Designing a minibinder against Pcc1

The target is Pcc1 from Euryarchaeota, annotated as a transcription factor.

Target sequence: MMHEAIFTFETPDTGVIVRSLLPEAETDGAGRSWGTITETSESSFEIRIRAEDLTALRAALNTWLRLVQIAEEMVQTTKKAGRTNE

Starting binder sequence: NFEEDAIRWFRENRDEGFELAEKGMSERMAAVKAEAERQIDELEASGEPVVISASAYIPDLALLNQ

Structure prediction before any mutation:
Amino acid sequence: MMHEAIFTFETPDTGVIVRSLLPEAETDGAGRSWGTITETSESSFEIRIRAEDLTALRAALNTWLRLVQIAEEMVQTTKKAGRTNE
Amino acid sequence: NFEEDAIRWFRENRDEGFELAEKGMSERMAAVKAEAERQIDELEASGEPVVISASAYIPDLALLNQ
Repeated sequence: MMHEAIFTFETPDTGVIVRSLLPEAETDGAGRSWGTITETSESSFEIRIRAEDLTALRAALNTWLRLVQIAEEMVQTTKKAGRTNE
Repeated sequence: NFEEDAIRWFRENRDEGFELAEKGMSERMAAVKAEAERQIDELEASGEPVVISASAYIPDLALLNQ
């Protein structure tokens, strides 16, 4: 039985976030879940997760959302460092 | 450029950042997770495949704090 979660994000930082997270999509989930990240426009991306059971779906969505948070924080840190190092 | 710096920083700090995110999810990500979990909780009793969705807006991260 295959379950699915779809997360859509609108952001001006789409390109860098997608590029940061793209390597995470290939073997995530230990064979029970599979995730993809797709740039849907210059300012939006989608994370799509498929999983064999709901336990795997809950675990995978949690992992992906934390990865998005890490990417957000790194973009913010990098932009602020650029502004303050002048 | 800032994109290359951000991507390199992510690659160098991914594992540490992941552990910190496990300890404290941001309000934005926590809200997305909560909506997803709410939908799963509503649909899990059906015994059928669950399909859920949620979305969020992420602002220009340079503008946080003004």

The site spans a strand and the neighbouring helices of the target. The binder's first helix lies across a surface that includes target Val16, Ile70 and Met74. Its second helix runs past target Phe7, Arg58 and Leu65, and its strand pairs with the target's from Glu4 to Glu10.

All structures and binding changes described here are computed predictions, not measurements. Each design is made from, and compared with, the best binder so far, called the template. Residues belong to the binder unless marked as the target's.

1. Does Phe10Ile weaken the interaction between the binder and the target? Result: No, the predicted interaction is essentially unaffected. In the first helix, Phe10 rests against target Ser20, Leu21, Ile70, Ala71 and Met74. The smaller isoleucine keeps only target Ser20 and Met74, which suggests that a hydrophobic side chain can serve here without the ring's full reach. The template keeps Phe10.

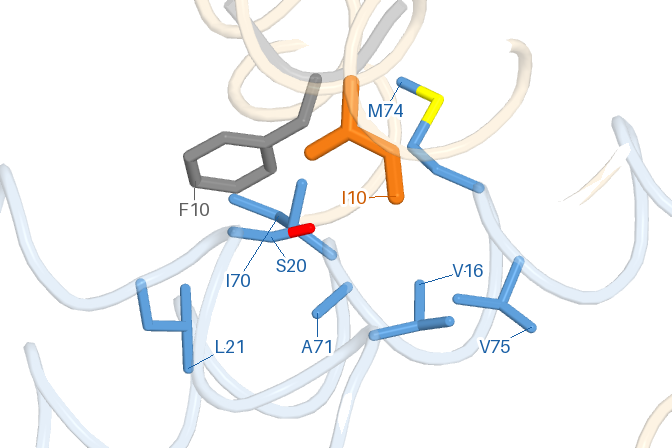
Phe10Ile, with the old side chain in gray, the new one in orange, and target residues including Ser20, Ile70 and Met74 in blue. Throughout, dashed lines are the polar contacts of just the one model drawn; the text counts only contacts that most of the models share.

2. Do Arg14Asn and Val51Lys make this binder stickier to the target? Result: No, it is predicted to be about equally sticky. In the first helix, Asn14 replaces arginine's salt bridge to target Glu24 with a hydrogen bond. On the strand, Lys51 only grazes target Glu4, where valine sat snugly, and the opposite charges form no salt bridge. Neither swap is kept.

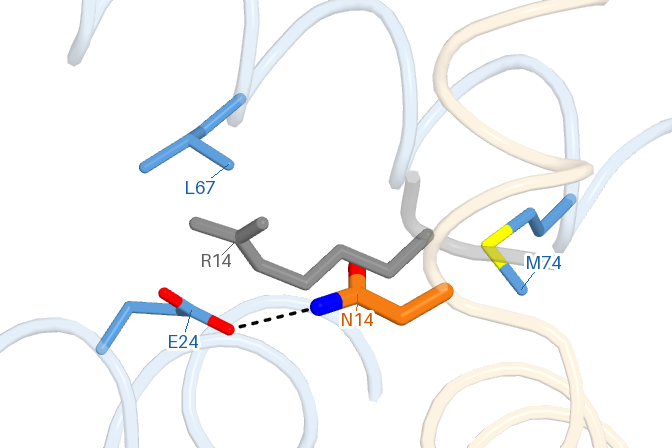
Arg14Asn beside target Glu24, Leu67 and Met74.

3. Does Val51His strengthen how the binder holds onto the target? Result: No, predicted binding stays roughly where it was. Histidine preserves valine's contact with target Glu4 and adds a hydrogen bond to it. Such a bond may gain little if it merely replaces bonds to water. Val51 stays.

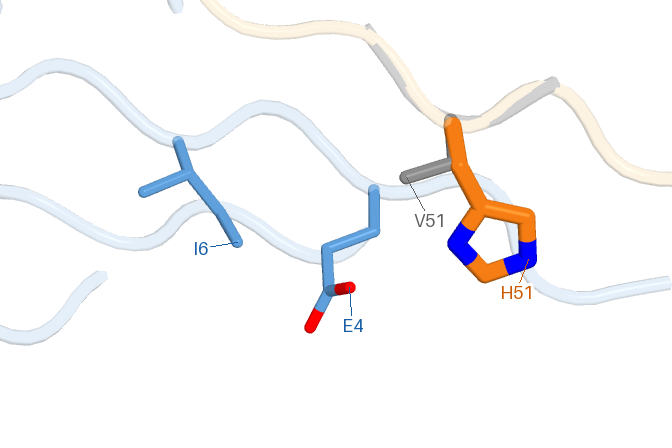
Val51His with target Glu4 and Ile6.

4. Is the Arg28Pro design an improvement over the template for binding the target? Result: No, it is predicted to be on par. Arg28, early in the second helix, forms a salt bridge with target Glu72, while proline makes no lasting contact with the target. The bridge appears dispensable, and proline is often tolerated near the start of a helix. The template is unchanged.

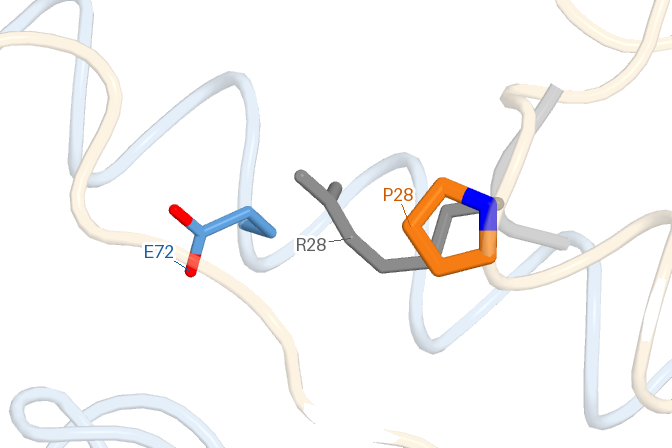
Arg28Pro near target Glu72.

5. Do Glu37Trp and Ile58Arg weaken the interaction? Result: Yes, they weaken the modelled interaction. In the second helix, Trp37 lies against target Arg58, Leu61 and Asn62 but forfeits glutamate's salt bridge to that arginine. At the strand's end, the new arginine loses isoleucine's packing with target Phe9, Thr11 and Glu72 and its backbone hydrogen bonds to target Glu10 and Thr11. The nearby bridge from Asp60 to target Lys79 also goes. Either swap could be responsible, and both are dropped.

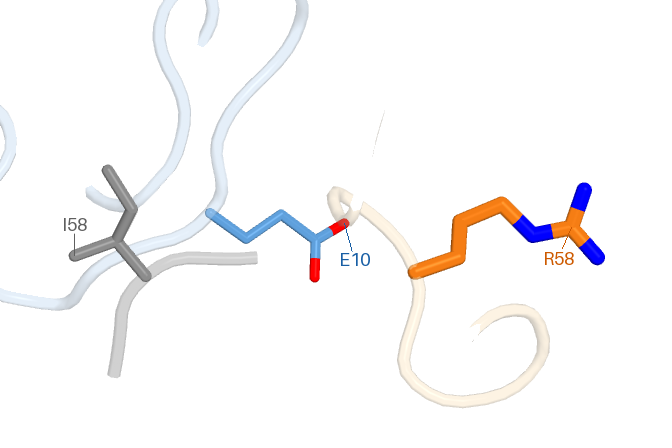
Ile58Arg near target Glu10, with the old binder overlaid on the new pose.

6. Do Glu48Gln and Ala54Phe make the binder stickier? Result: No, it is predicted to be less sticky. Loop position 48 only brushes target Met1 and His3 either way. Phe54 retains alanine's backbone bonds to target Ile6 and Thr8 and its contact with target Phe7, but Val51 and Ser53 lose their packing against the target's strand. The bulky ring may unsettle its neighbours, though its effect is not isolated. Neither swap is kept.

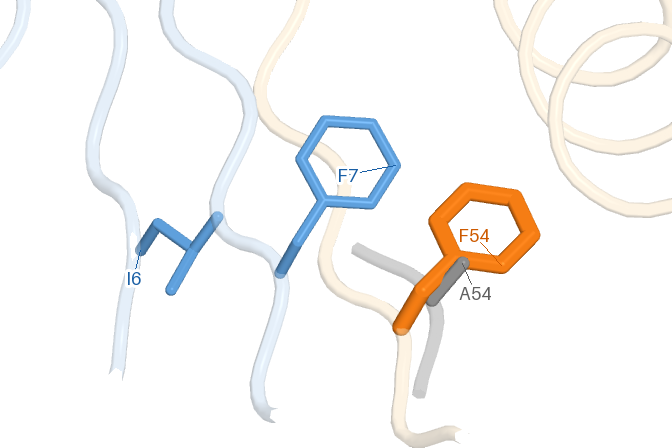
Ala54Phe with target Ile6 and Phe7.

7. Does Glu22Val strengthen the binder's hold? Result: No, computed binding stays about level. Glu22, late in the first helix, lies along target Arg66 and forms a salt bridge with it. Valine hardly reaches that arginine, and Ala21 loses touch with it too, so this charge pair seems to contribute little. Glu22 remains.

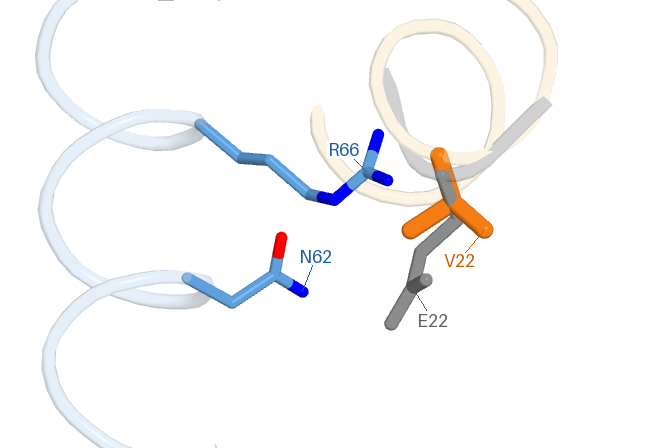
Glu22Val near target Asn62 and Arg66.

8. Is the Phe18Leu design an improvement over the template? Result: No, its predicted binding is on par. In the first helix, Phe18 sits against target Thr63, Arg66, Leu67 and Ile70. Leucine gives up the threonine, keeps the rest and adds a backbone hydrogen bond with target Arg66, apparently covering enough of the patch to stand in for the ring. The template keeps Phe18.

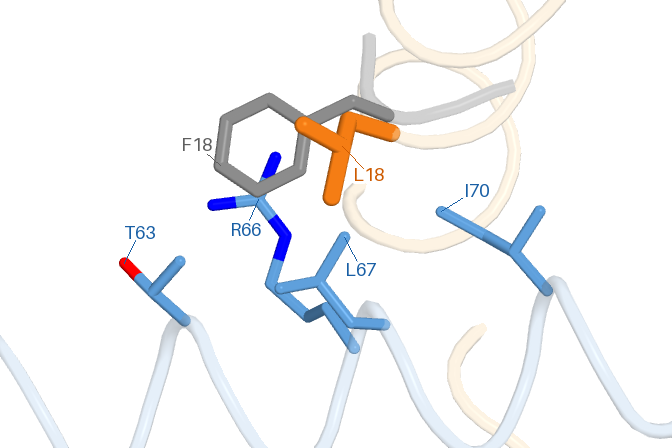
Phe18Leu among target Thr63, Arg66, Leu67 and Ile70.

9. Does Gly24Arg weaken the interaction? Result: No, the modelled interaction is essentially unchanged. Position 24, in the loop between the helices, makes a backbone hydrogen bond to target Gln69 with either residue. That bond needs no side chain, and arginine finds no partner of its own. The swap is not carried forward.

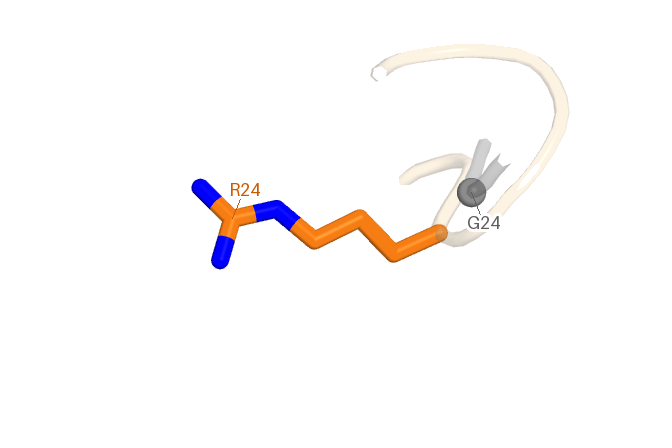
Gly24Arg, with no target residue close enough to be drawn.

10. Does Trp9Arg make the binder stickier? Result: Yes, it is predicted to be stickier. In the first helix, Trp9 leans on target Met74. Arginine keeps that contact, extends along target Thr77 and Thr78, and hydrogen-bonds to the latter. Its flexible stem and polar tip plausibly suit a surface where methionine gives way to threonines. Phe2 also meets target Thr78, but does so in several designs that bring no gain. Trp9Arg joins the template.

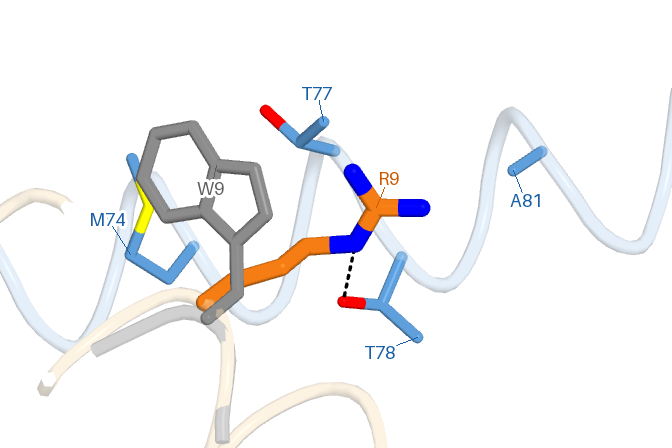
Trp9Arg with target Met74, Thr77, Thr78 and Ala81.

11. Do Gly17Ala and Ile58Leu strengthen the binder's hold? Result: No, predicted binding stays roughly where it was. In the first helix, Ala17 settles against target Ile70, which glycine scarcely reached. Leu58 keeps isoleucine's packing and strand pairing but drops the backbone bond to target Thr11. Elsewhere, Arg11 gains contact with target Ser20 while Leu61 loses target Glu72 and Gln76, so gains and losses may cancel. Neither swap is kept.

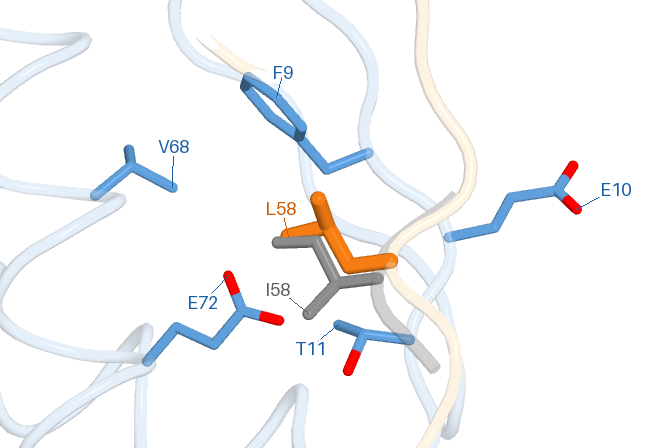
Ile58Leu among target Phe9, Glu10, Thr11, Val68 and Glu72.

12. Is Ile58Leu alone an improvement over the template? Result: No, it is predicted to be on par. Leucine no longer nestles against target Thr11, but still touches target Phe9 and Glu72 and preserves the backbone bonds. A hydrophobic residue of the same size seems sufficient to keep the strand's end seated. Ile58 stays.

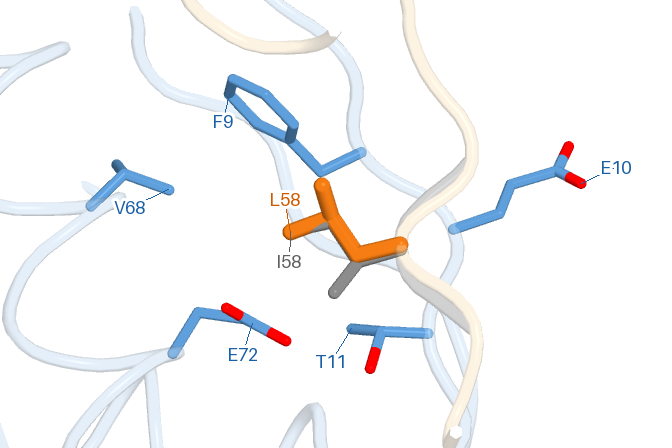
Ile58Leu as a single swap, near target Phe9, Thr11 and Glu72.

13. Does Ala6Val weaken the interaction? Result: No, the predicted interaction tightens. Ala6, in the first helix, touches target Val75 and Thr78. Valine holds both and also reaches target Val16 and Met74, although Phe10 loses contact with that methionine. The added methyl groups probably fill spare hydrophobic space between the target's helices. Ala6Val joins Trp9Arg in the template.

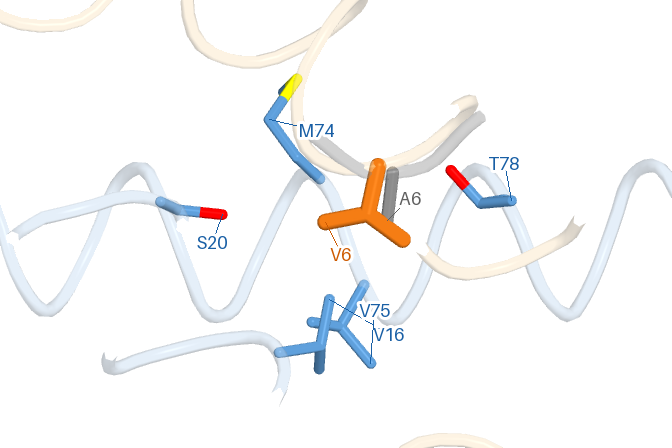
Ala6Val among target Val16, Met74, Val75 and Thr78.

14. Does Ala56Leu make the binder stickier? Result: No, it is expected to be less sticky. Both residues pair through the strand backbone with target Thr8 and Glu10 and touch target Phe9. With leucine, however, Arg28 loses its bridge to target Glu72 and Ile58 its backbone bond to target Thr11. Each loss is tolerated in an earlier design, so they may be signs of crowding more than causes. Ala56 stays.

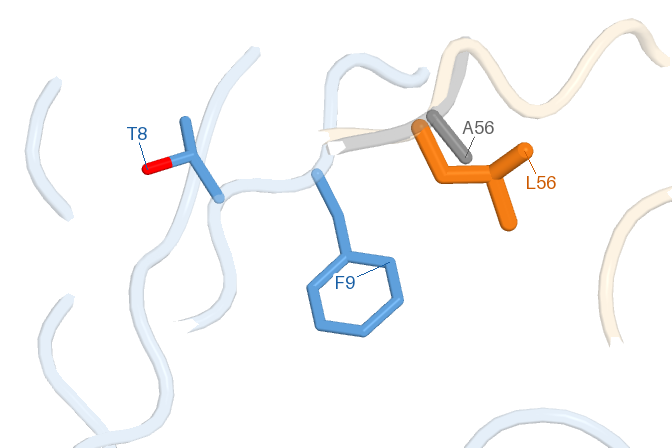
Ala56Leu beside target Thr8 and Phe9.

15. Do Met29Leu and Ser53Ile strengthen the binder's hold? Result: No, predicted binding gets weaker. In the second helix, Leu29 keeps methionine's contacts with target Phe9, Val68 and Gln69 but loses target Leu65. On the strand, Ile53 touches target Ile6 as serine did, while Val51 slips from target Glu4. Branched leucine may fit less well than flexible methionine, but the two swaps cannot be separated. Both are dropped.

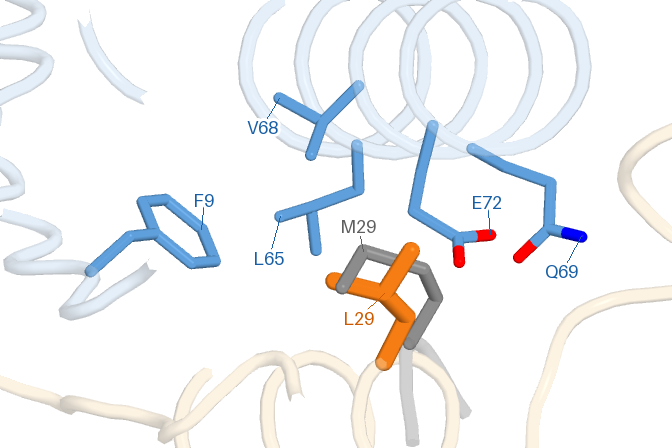
Met29Leu among target Phe9, Leu65, Val68 and Gln69.

16. Is the Gly47Val design an improvement over the template? Result: No, it is a large step backward in predicted binding. Position 47, in the loop leading to the strand, only skims target Met1 in either form. Distant Ile7 loses contact with target Arg19, but the contacts do not explain so large a drop. Glycine may permit a backbone turn that valine resists. Gly47 stays.

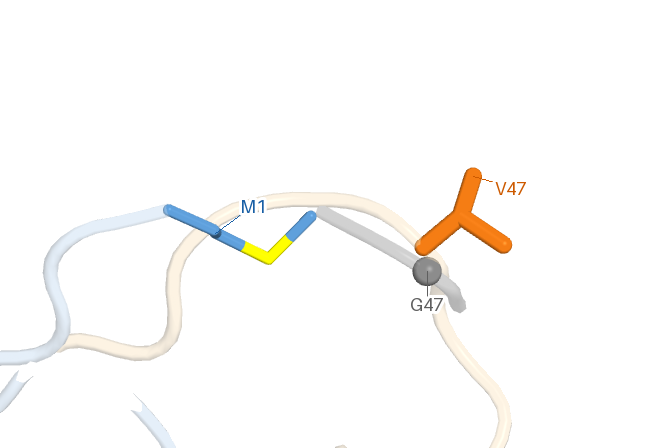
Gly47Val near target Met1.

17. Do Gly24Gln and Val32Leu weaken the interaction? Result: No, the modelled interaction tightens. Gln24 makes the same backbone bond to target Gln69 as glycine. In the second helix, Leu32 keeps valine's contacts with target Phe7 and Leu65 and reaches target Phe9, which Met29 relinquishes. Better filling of this hydrophobic patch is a plausible reason, but neither swap is tested alone. Both enter the template.

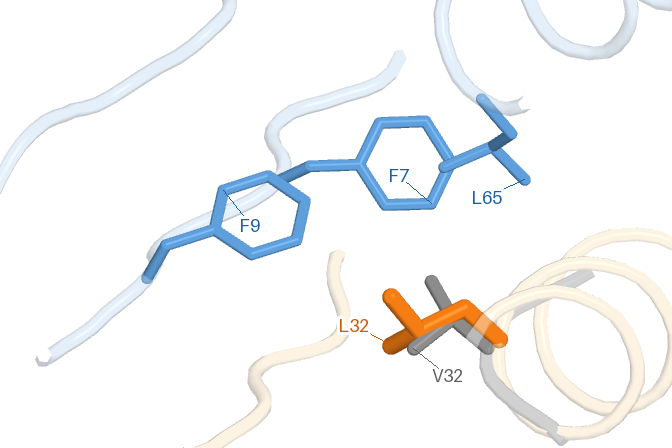
Val32Leu with target Phe7, Phe9 and Leu65.

18. Does Gly17Trp make the binder stickier? Result: No, it is predicted to be about equally sticky. Where glycine is only faintly in touch with target Ile70, tryptophan spreads from the first helix over target Ile70, Glu73 and Met74. The contacts do not reveal why the extra coverage brings no benefit. The template keeps Gly17.

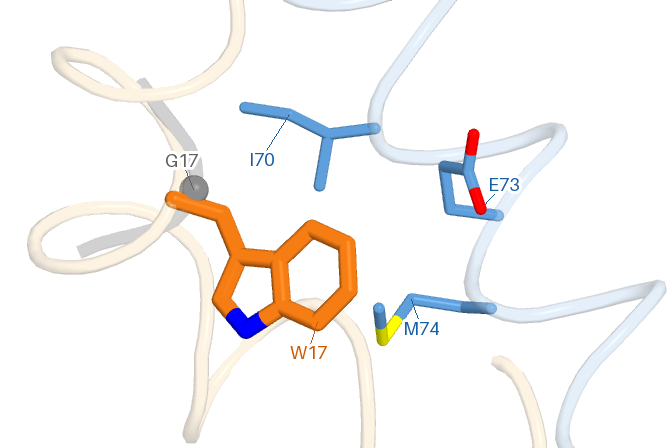
Gly17Trp beside target Ile70, Glu73 and Met74.

19. Does Asp60Pro strengthen the binder's hold? Result: No, computed binding gets weaker. In the loop after the strand, Asp60 forms a salt bridge with target Lys79 while sitting near the like-charged target Asp13. Proline removes both interactions and merely brushes target Pro12, and Ile58 loses its backbone bond to target Thr11. The lost bridge or a stiffer loop may outweigh any relief from repulsion. Asp60 stays.

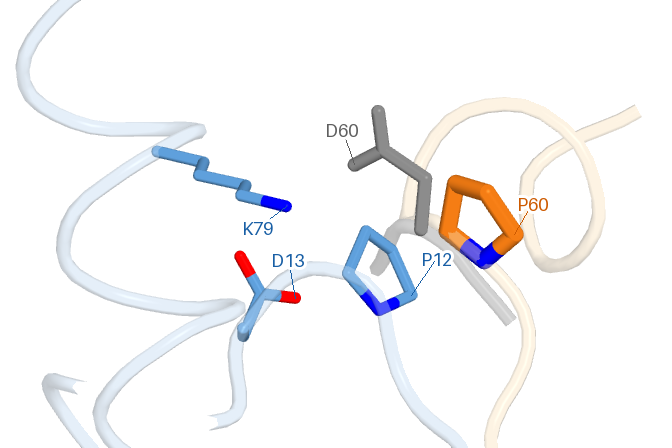
Asp60Pro near target Pro12, Asp13 and Lys79.

The best binder overall is design 17, which carries Ala6Val, Trp9Arg, Gly24Gln and Val32Leu. It is predicted to bind far better than the starting binder, and its interface is modelled with confidence.

Final binder sequence: NFEEDVIRRFRENRDEGFELAEKQMSERMAALKAEAERQIDELEASGEPVVISASAYIPDLALLNQ

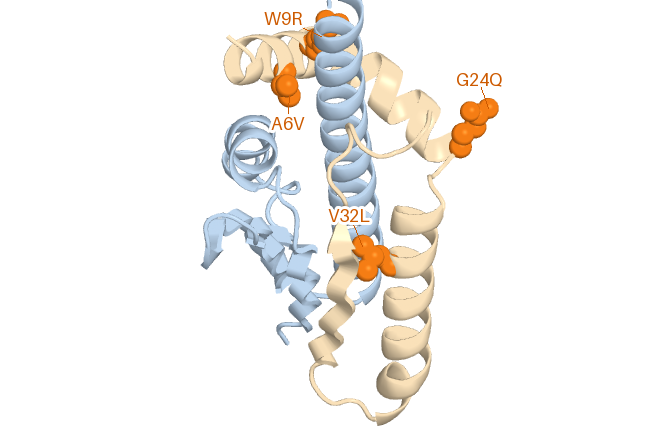
The final complex, with the target in pale blue, the binder in pale orange and the side chains that differ from the start as orange spheres.

What does this target want from a binder? In the helices, the predictions favor modestly larger hydrophobic side chains where there is room: valine at position 6, against target Val16, Met74 and Val75, and possibly leucine at 32, tested only alongside Gln24, against target Phe7, Phe9 and Leu65. At position 9 they favor arginine, which is long enough to lie along target Met74 and hydrogen-bond to target Thr78. Positions 10 and 18 cover the surface around target Ile70 and each accepts a smaller hydrophobic residue. Glu37, Asp41 and Glu44 surround target Arg58 with negative charge, though none is tested alone.

Along the strand, the predictions favor intact backbone pairing, small alanine at 56 and probably 54, and isoleucine or leucine at 58, with Gly47 and Asp60 retained in the flanking loops. They argue most strongly against valine at 47, also against leucine at 56 and proline at 60, and more tentatively against phenylalanine at 54, arginine at 58 and leucine at 29, each seen only with another swap. Added contact alone, as with tryptophan at 17 or histidine at 51, does not ensure a predicted gain, and the salt bridges from positions 22 and 28 each appear optional.